# Mutational analysis of a nanobody designed against a CheW-like protein

The target was a CheW-like domain-containing protein from Shewanella.

Target sequence: MIKSMLTKVINLEPRYLGLISVDMDLDAERIIIMDRISGSILNNTLRPQSGISKTIVSKNYTTLNNIIVGIVDDNMTYNCKFIDGIQAELVDANTVDISQ

Starting nanobody (numbered sequentially, not by an antibody scheme): EVQLQASGGGLVQAGGSLRLSCAASGRTLSRSTVAWFRQAPGKEREFVTAILRSDGSTSYTDSVKGRFTISRDNAKNTVYLEMNSLKPEDTAVYYCATGDGFGVSAYRQENGYDYWGQGTQVTVSS

The two are predicted to dock like this:
Amino acid sequence: MIKSMLTKVINLEPRYLGLISVDMDLDAERIIIMDRISGSILNNTLRPQSGISKTIVSKNYTTLNNIIVGIVDDNMTYNCKFIDGIQAELVDANTVDISQ
Amino acid sequence: EVQLQASGGGLVQAGGSLRLSCAASGRTLSRSTVAWFRQAPGKEREFVTAILRSDGSTSYTDSVKGRFTISRDNAKNTVYLEMNSLKPEDTAVYYCATGDGFGVSAYRQENGYDYWGQGTQVTVSS
Repeated sequence: MIKSMLTKVINLEPRYLGLISVDMDLDAERIIIMDRISGSILNNTLRPQSGISKTIVSKNYTTLNNIIVGIVDDNMTYNCKFIDGIQAELVDANTVDISQ
Repeated sequence: EVQLQASGGGLVQAGGSLRLSCAASGRTLSRSTVAWFRQAPGKEREFVTAILRSDGSTSYTDSVKGRFTISRDNAKNTVYLEMNSLKPEDTAVYYCATGDGFGVSAYRQENGYDYWGQGTQVTVSS
């Protein structure tokens, strides 16, 4: 009897996800990421200390331009700014660096 | 009006080096996210590298890490791409791009950038 069938397969099967990497404007205080079709909020968080926001989304966003990314100013000094038509980058979930 | 001028391309042998320049007018690049993209014949434009406004850090696509270096010269309002150990697969038209002054930079995707330079051709012969 070969026992190789009992071995758990780890890290050799890629798990693909989408990554949205954003270099936030210096005055931005919050990032909001939305699906432009459904209106679902994919991320709504305060500016990370580095100013670099990394958001993991479904791999389905890596072949579609269905993401809206917005920055807002919680003290309301500036108007918000949104860009649409963003396509997430395909990444390997086992190796991606999402530190902020 | 924001204008970007990419230059420094040419023909080089494999293993050689080139330095590309992206000079700007109408916008200060030192406070901007600036990227290089490239497009090989018959392929879509792809991300190569960016220098980020938020912390000055750099991001590279995997195939160029350790070989390419992006840098910024604030006095000349210019961003450079130093390309070393060039390979035939690096052959492409190289474009520089920057984002809006008040905007979001989705810095690894081409539609995260608002202003684009003219391309400069890099050809690496075997």

All structures, and all judgements of whether a mutation strengthened, weakened or maintained binding, were computed rather than measured.

## 1. S32A

The S32A mutant scored level with the starting design and was not kept. Neither serine nor alanine at this CDR1 position made a lasting contact with the target, so the hydroxyl group appeared to contribute little to the interface.

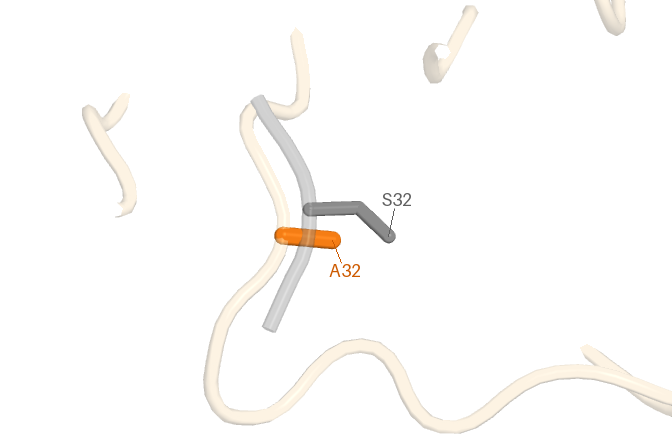
S32A, with no target residue near enough to draw; close-ups show the old side chain in gray, the new one in orange and any target residues in blue. Each close-up shows one of several predicted models, with close polar atoms joined by dashes; the discussion ignores those that don't recur across predictions.

## 2. A106Y + N111H

Predicted binding was weaker with A106Y + N111H, and the pair was dropped. In the starting CDR3, Ala106 rested against target Ile86, and Asn111 formed a hydrogen bond to the backbone of target Gly85. The mutant could not be placed reliably on the target. Tyrosine may have been too large for the alanine's site, or histidine may have failed to replace the hydrogen bond, but the two effects were not separated.

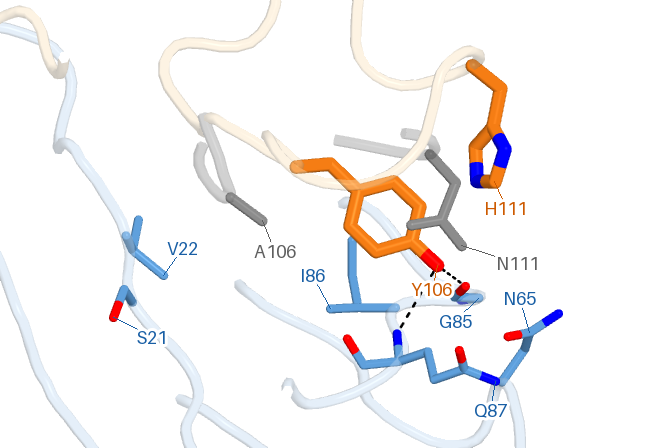
A106Y + N111H, with target Ser21, Val22, Asn65, Gly85, Ile86 and Gln87.

## 3. S105V

S105V scored below the starting design and was discarded. Ser105 of CDR3 had formed a backbone-to-backbone hydrogen bond with Asp23, in a strand of the target. Valine has the same backbone groups, and the mutant gave no dependable model of the complex, so the contacts did not explain the result. Possibly the branched side chain hindered the close approach of the two main chains.

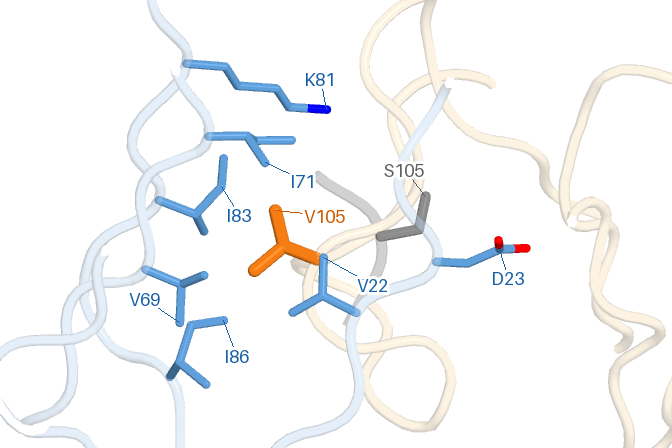
S105V, with target Val22, Asp23, Val69, Ile71, Lys81, Ile83 and Ile86.

## 4. R53H

R53H left predicted binding essentially unchanged, and arginine was retained. Arg53 of CDR2 had hydrogen-bonded through its main chain to target Asp23, bonded to that residue's backbone and lain against target Asp25. Histidine kept the main-chain bond, touched both aspartates and bonded to the backbone of target Met24 instead. One set of polar contacts seemed to have been exchanged for a comparable one.

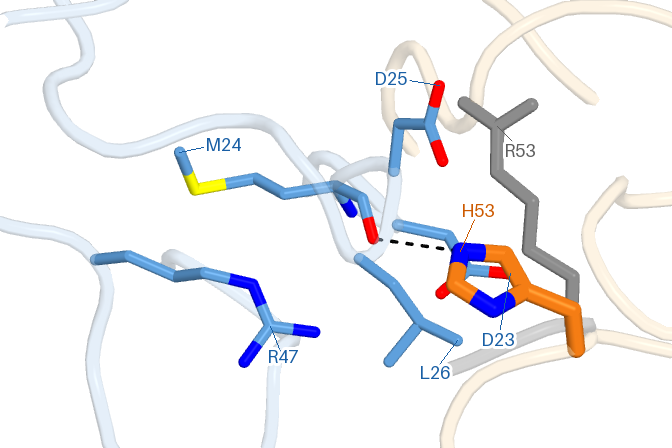
R53H, with target Asp23, Met24, Asp25, Leu26 and Arg47.

## 5. S54I

The modelled interface deteriorated with S54I, leaving the starting design in place. Ser54 of CDR2 had hydrogen-bonded to target Asp23 and the backbone of target Met24, while sitting against target Gly51 and Ile52. With isoleucine, the position of the nanobody became uncertain. A branched, wholly nonpolar side chain was probably a poor match for a site lined by a carboxylate and backbone polar groups.

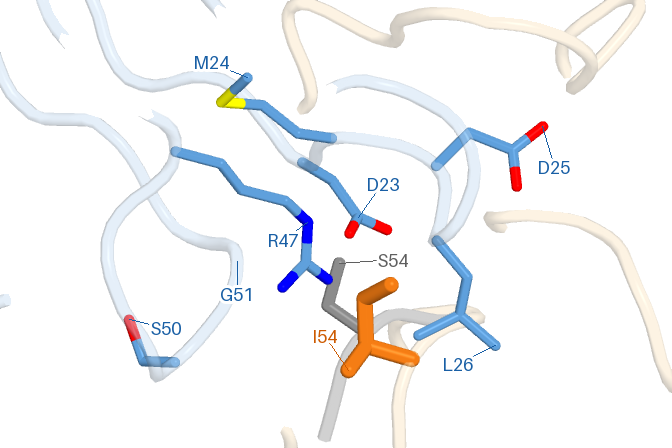
S54I, with target Asp23, Met24, Asp25, Leu26, Arg47, Ser50 and Gly51.

## 6. S54K

S54K scored above the starting design and became the best design so far. Lys54 gave up the serine's contacts, instead hydrogen-bonding to the backbone of target Gln49 and lying along target Ser50. Next to it, nanobody Arg53 gained packing and a salt bridge with target Asp23.

The serine's hydrogen bonds were therefore replaceable. Unlike isoleucine, lysine is unbranched and ends in a hydrogen-bond donor, which probably let it reach the neighbouring target loop. Its positive charge may also have suited the acidic surface nearby.

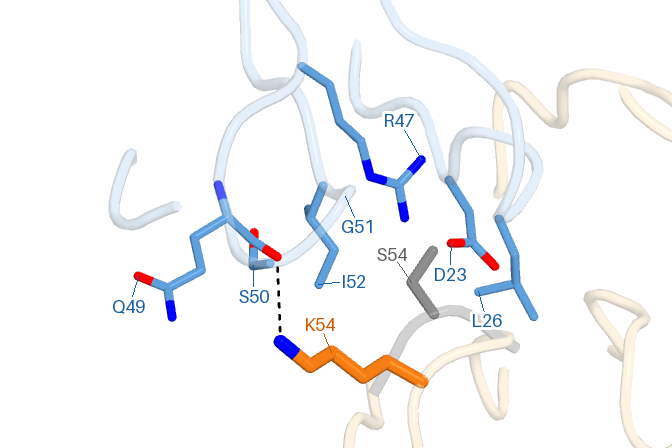
S54K, with target Asp23, Leu26, Arg47, Gln49, Ser50, Gly51 and Ile52.

## 7. L52Y

Adding L52Y to the S54K design made predicted binding far weaker, and leucine was kept. Leu52 of CDR2 had fitted against target Asp23 and Ile52, whereas the mutant had no well-defined binding orientation. The longer, rigid aromatic side chain may not have fitted a space that leucine already filled.

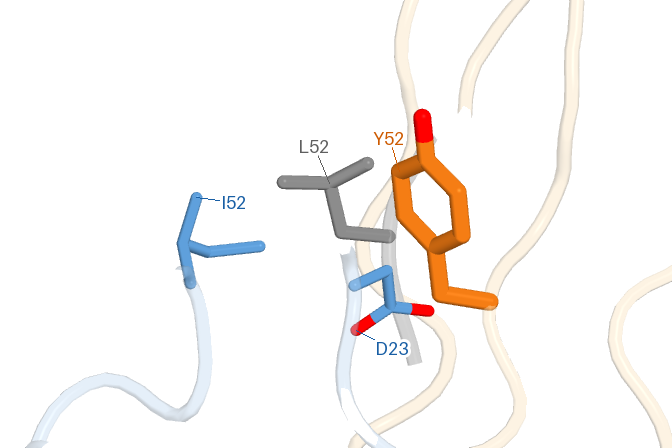
L52Y, with target Asp23 and Ile52.

## 8. A106Q

The A106Q mutant scored far below the best design so far and was rejected. The methyl group of nanobody Ala106 had offered a compact nonpolar partner for target Ile86, and no reliable complex emerged with glutamine. Both glutamine and the tyrosine in mutant 2 are much larger than alanine, which suggested limited room here, although only A106Q tested the position alone.

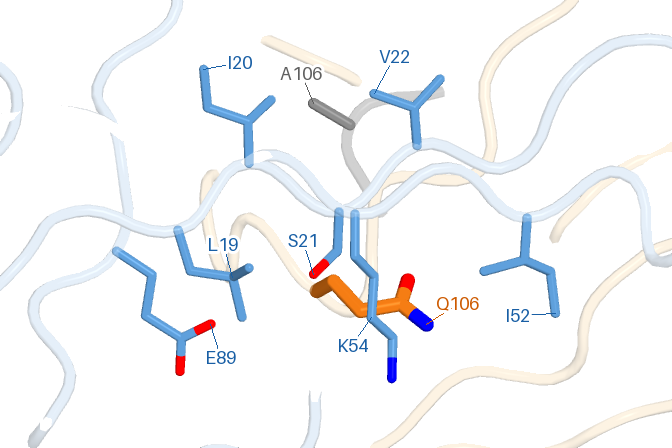
A106Q laid onto the earlier design's pose, with target Leu19, Ile20, Ser21, Val22, Ile52, Lys54 and Glu89.

## 9. T33D

With T33D the modelled interface deteriorated sharply, so threonine stayed. Thr33 of CDR1 had both touched and hydrogen-bonded to target Asp23, while the mutant could not be positioned with confidence. The likely cause was that a hydroxyl able to donate a hydrogen bond to the target's carboxylate had been replaced by a group that repelled it.

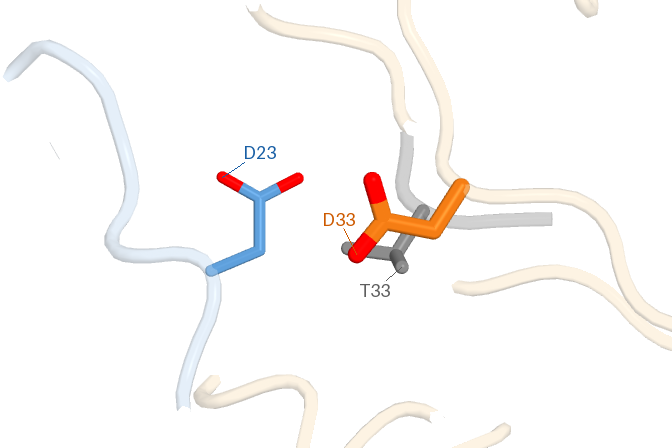
T33D, with target Asp23.

## 10. S57D + E110P

Predicted binding was stronger with S57D + E110P, and both mutations were carried forward alongside S54K. Ser57 of CDR2 had only grazed target Ile52, and Asp57 made no persistent contact in this model. Neither glutamate nor proline at CDR3 position 110 engaged the target steadily. Elsewhere, nanobody Arg53 lost its salt bridge to target Asp23, and nanobody Lys54 lost its packing against target Ser50.

These contacts did not account for the gain. Proline may have restrained CDR3 in a useful shape, but neither mutation could be credited individually.

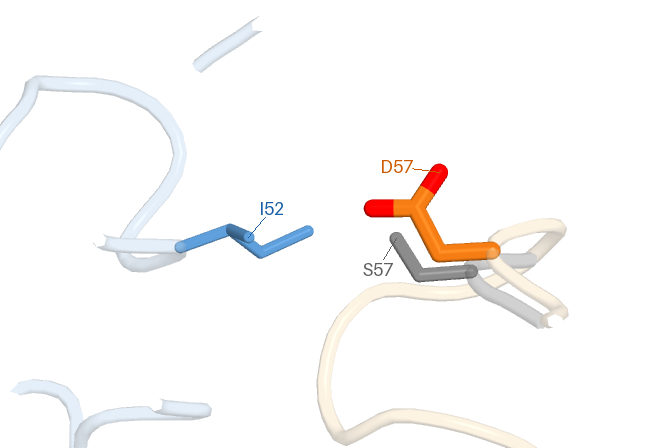
S57D, with target Ile52.

## 11. R53E

R53E scored below the best design so far and was not adopted. Like arginine, the glutamate touched target Asp23 and bonded to it through the main chain, but it placed a negative charge close to both Asp23 and Asp25 of the target. Packing against Asp25 disappeared, as did that of nanobody Thr33 against Asp23. Because the largely neutral histidine had been tolerated, repulsion was a likelier explanation than the loss of arginine itself.

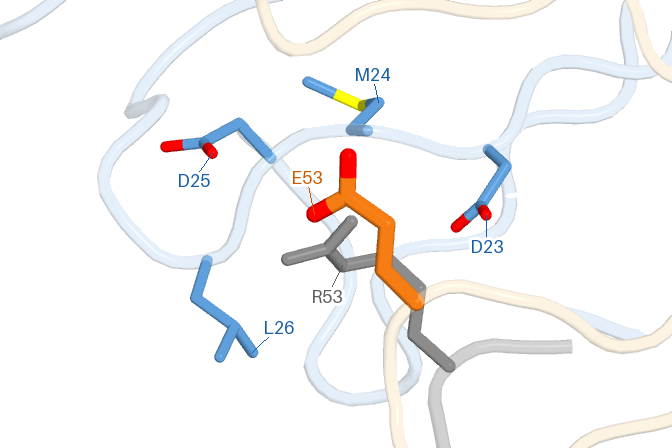
R53E, with target Asp23, Met24, Asp25 and Leu26.

## 12. G101P

The modelled interface improved greatly with G101P, which was added to the best design so far. Glycine and proline at this CDR3 position each made only marginal contact with target Asp25, and the changes arose elsewhere. Nanobody Arg31 gained a salt bridge to target Asp25, while nanobody Arg53 recovered its salt bridge to target Asp23 and came to rest against target Met24. Nanobody Phe102 lost its packing against target Lys81.

Replacing the most flexible residue with the most constrained one may have settled the loop in a shape that helped the arginines of CDR1 and CDR2 reach the target's aspartates.

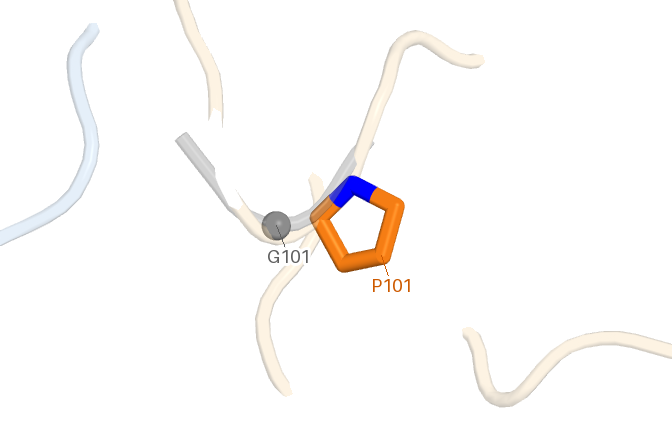
G101P, with no target residue near enough to draw.

## 13. Y107K

Y107K gave much weaker predicted binding and was discarded. Tyr107 of CDR3 had paired its backbone with that of target Ser21 and lain across target Ser21, Val22, Asp23 and Ile52. No trustworthy arrangement of the complex was found for the mutant. Lysine probably could not replace the broad, flat surface of the ring, even though its charge complemented the nearby aspartate.

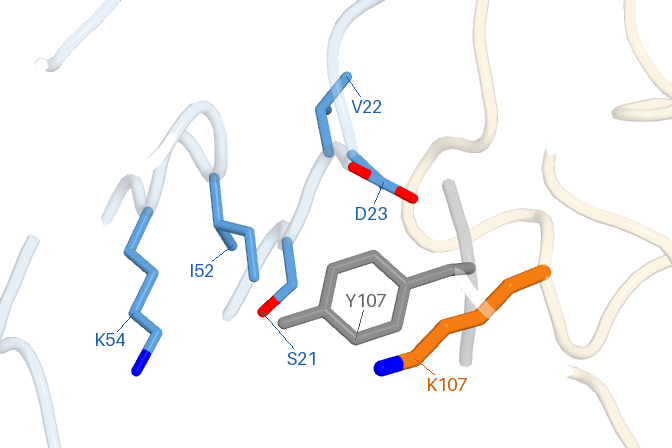
Y107K, with target Ser21, Val22, Asp23, Ile52 and Lys54.

## 14. L29I + K54R

The L29I + K54R mutant scored about the same as the best design so far, and neither mutation was retained. CDR1 position 29 had no consistent target contact as either leucine or isoleucine. Nanobody Lys54 was by now back against target Ser50, and arginine made the same contact. This was consistent with either long, basic side chain serving at that position.

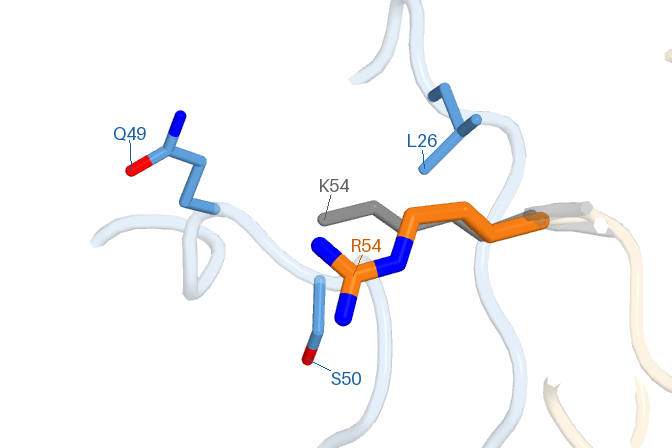
K54R, with target Leu26, Gln49 and Ser50.

## 15. G112T

G112T weakened predicted binding, and glycine was kept. Both residues at this CDR3 position only brushed target Ile83 and Ile86, and nanobody Gln109 even gained a hydrogen bond to the backbone of target Gln87. The contacts thus left the decline unexplained. The loop may need a backbone conformation that glycine adopts more easily than threonine.

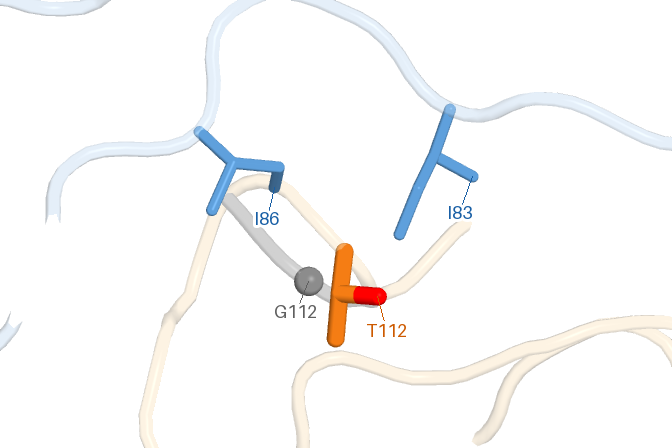
G112T, with target Ile83 and Ile86.

## 16. R31I + D57T

With R31I + D57T the modelled interface deteriorated, and the pair was not carried forward. Isoleucine removed the salt bridge from nanobody Arg31 to target Asp25 and made no stable contact in its place. Nanobody Asp57 had by this stage come to lie against target Ile52, and threonine did likewise.

Nanobody Arg53 gained a hydrogen bond to the backbone of target Asp23, and nanobody Val104 gained packing against target Val22, but these did not compensate. The lost salt bridge was a plausible cause, although an effect of D57T could not be excluded.

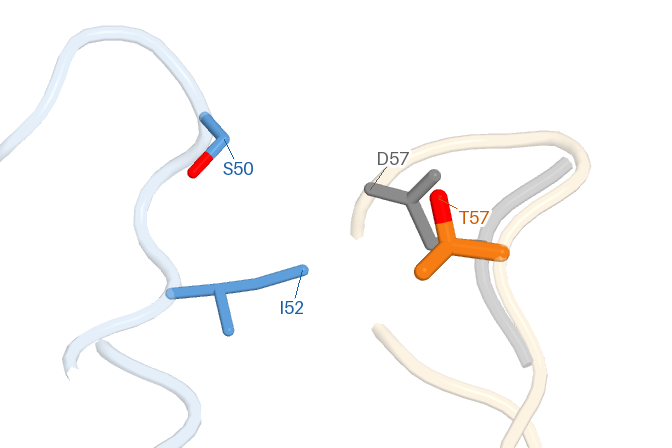
D57T, with target Ser50 and Ile52.

## Final design

The best design overall was mutant 12, carrying S54K + S57D + G101P + E110P. It scored far above the starting design, and its interface was predicted with confidence.

Final sequence: EVQLQASGGGLVQAGGSLRLSCAASGRTLSRSTVAWFRQAPGKEREFVTAILRKDGDTSYTDSVKGRFTISRDNAKNTVYLEMNSLKPEDTAVYYCATGDPFGVSAYRQPNGYDYWGQGTQVTVSS

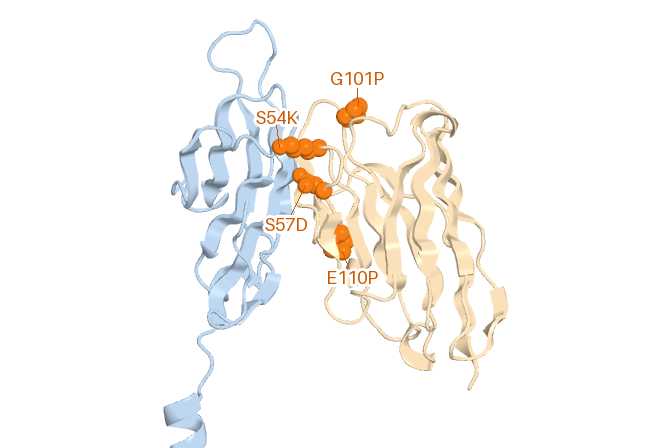
The whole final complex, with the target in pale blue, the nanobody in pale orange and the side chains that differ from the start as orange spheres.

## What the predictions favored for this target

The models favored a CDR3 running along target residues 21 to 25, with nanobody Gly103, Ser105 and Tyr107 pairing backbone to backbone with target Asp25, Asp23 and Ser21, respectively. An aromatic ring at nanobody position 107 and small side chains at 105 and 106 were preferred over the alternatives tried. Nanobody Val104 covered target Met24, Ile71 and Ile83, nanobody Asp100 and Arg108 formed salt bridges with target Lys81 and Glu89, and nanobody Asn111 bonded to the backbone of target Gly85, although none of these positions was tested alone.

Around target Asp23 and Asp25, the predictions favored hydrogen-bond donors and positive charge on the nanobody: Arg31, Thr33, and arginine or histidine at 53. They also favored leucine at 52 and a long, basic side chain at 54 reaching toward target Ser50. Proline at 101 gave the largest gain despite making almost no contact, whereas Asp57 and Pro110 were supported only as a pair.

The predictions argued against acidic residues at nanobody positions 33 and 53, added bulk at 52 and 106, and β-branched side chains at 54, 105 and 112. They also disfavored trading the ring at 107 for a flexible, charged side chain.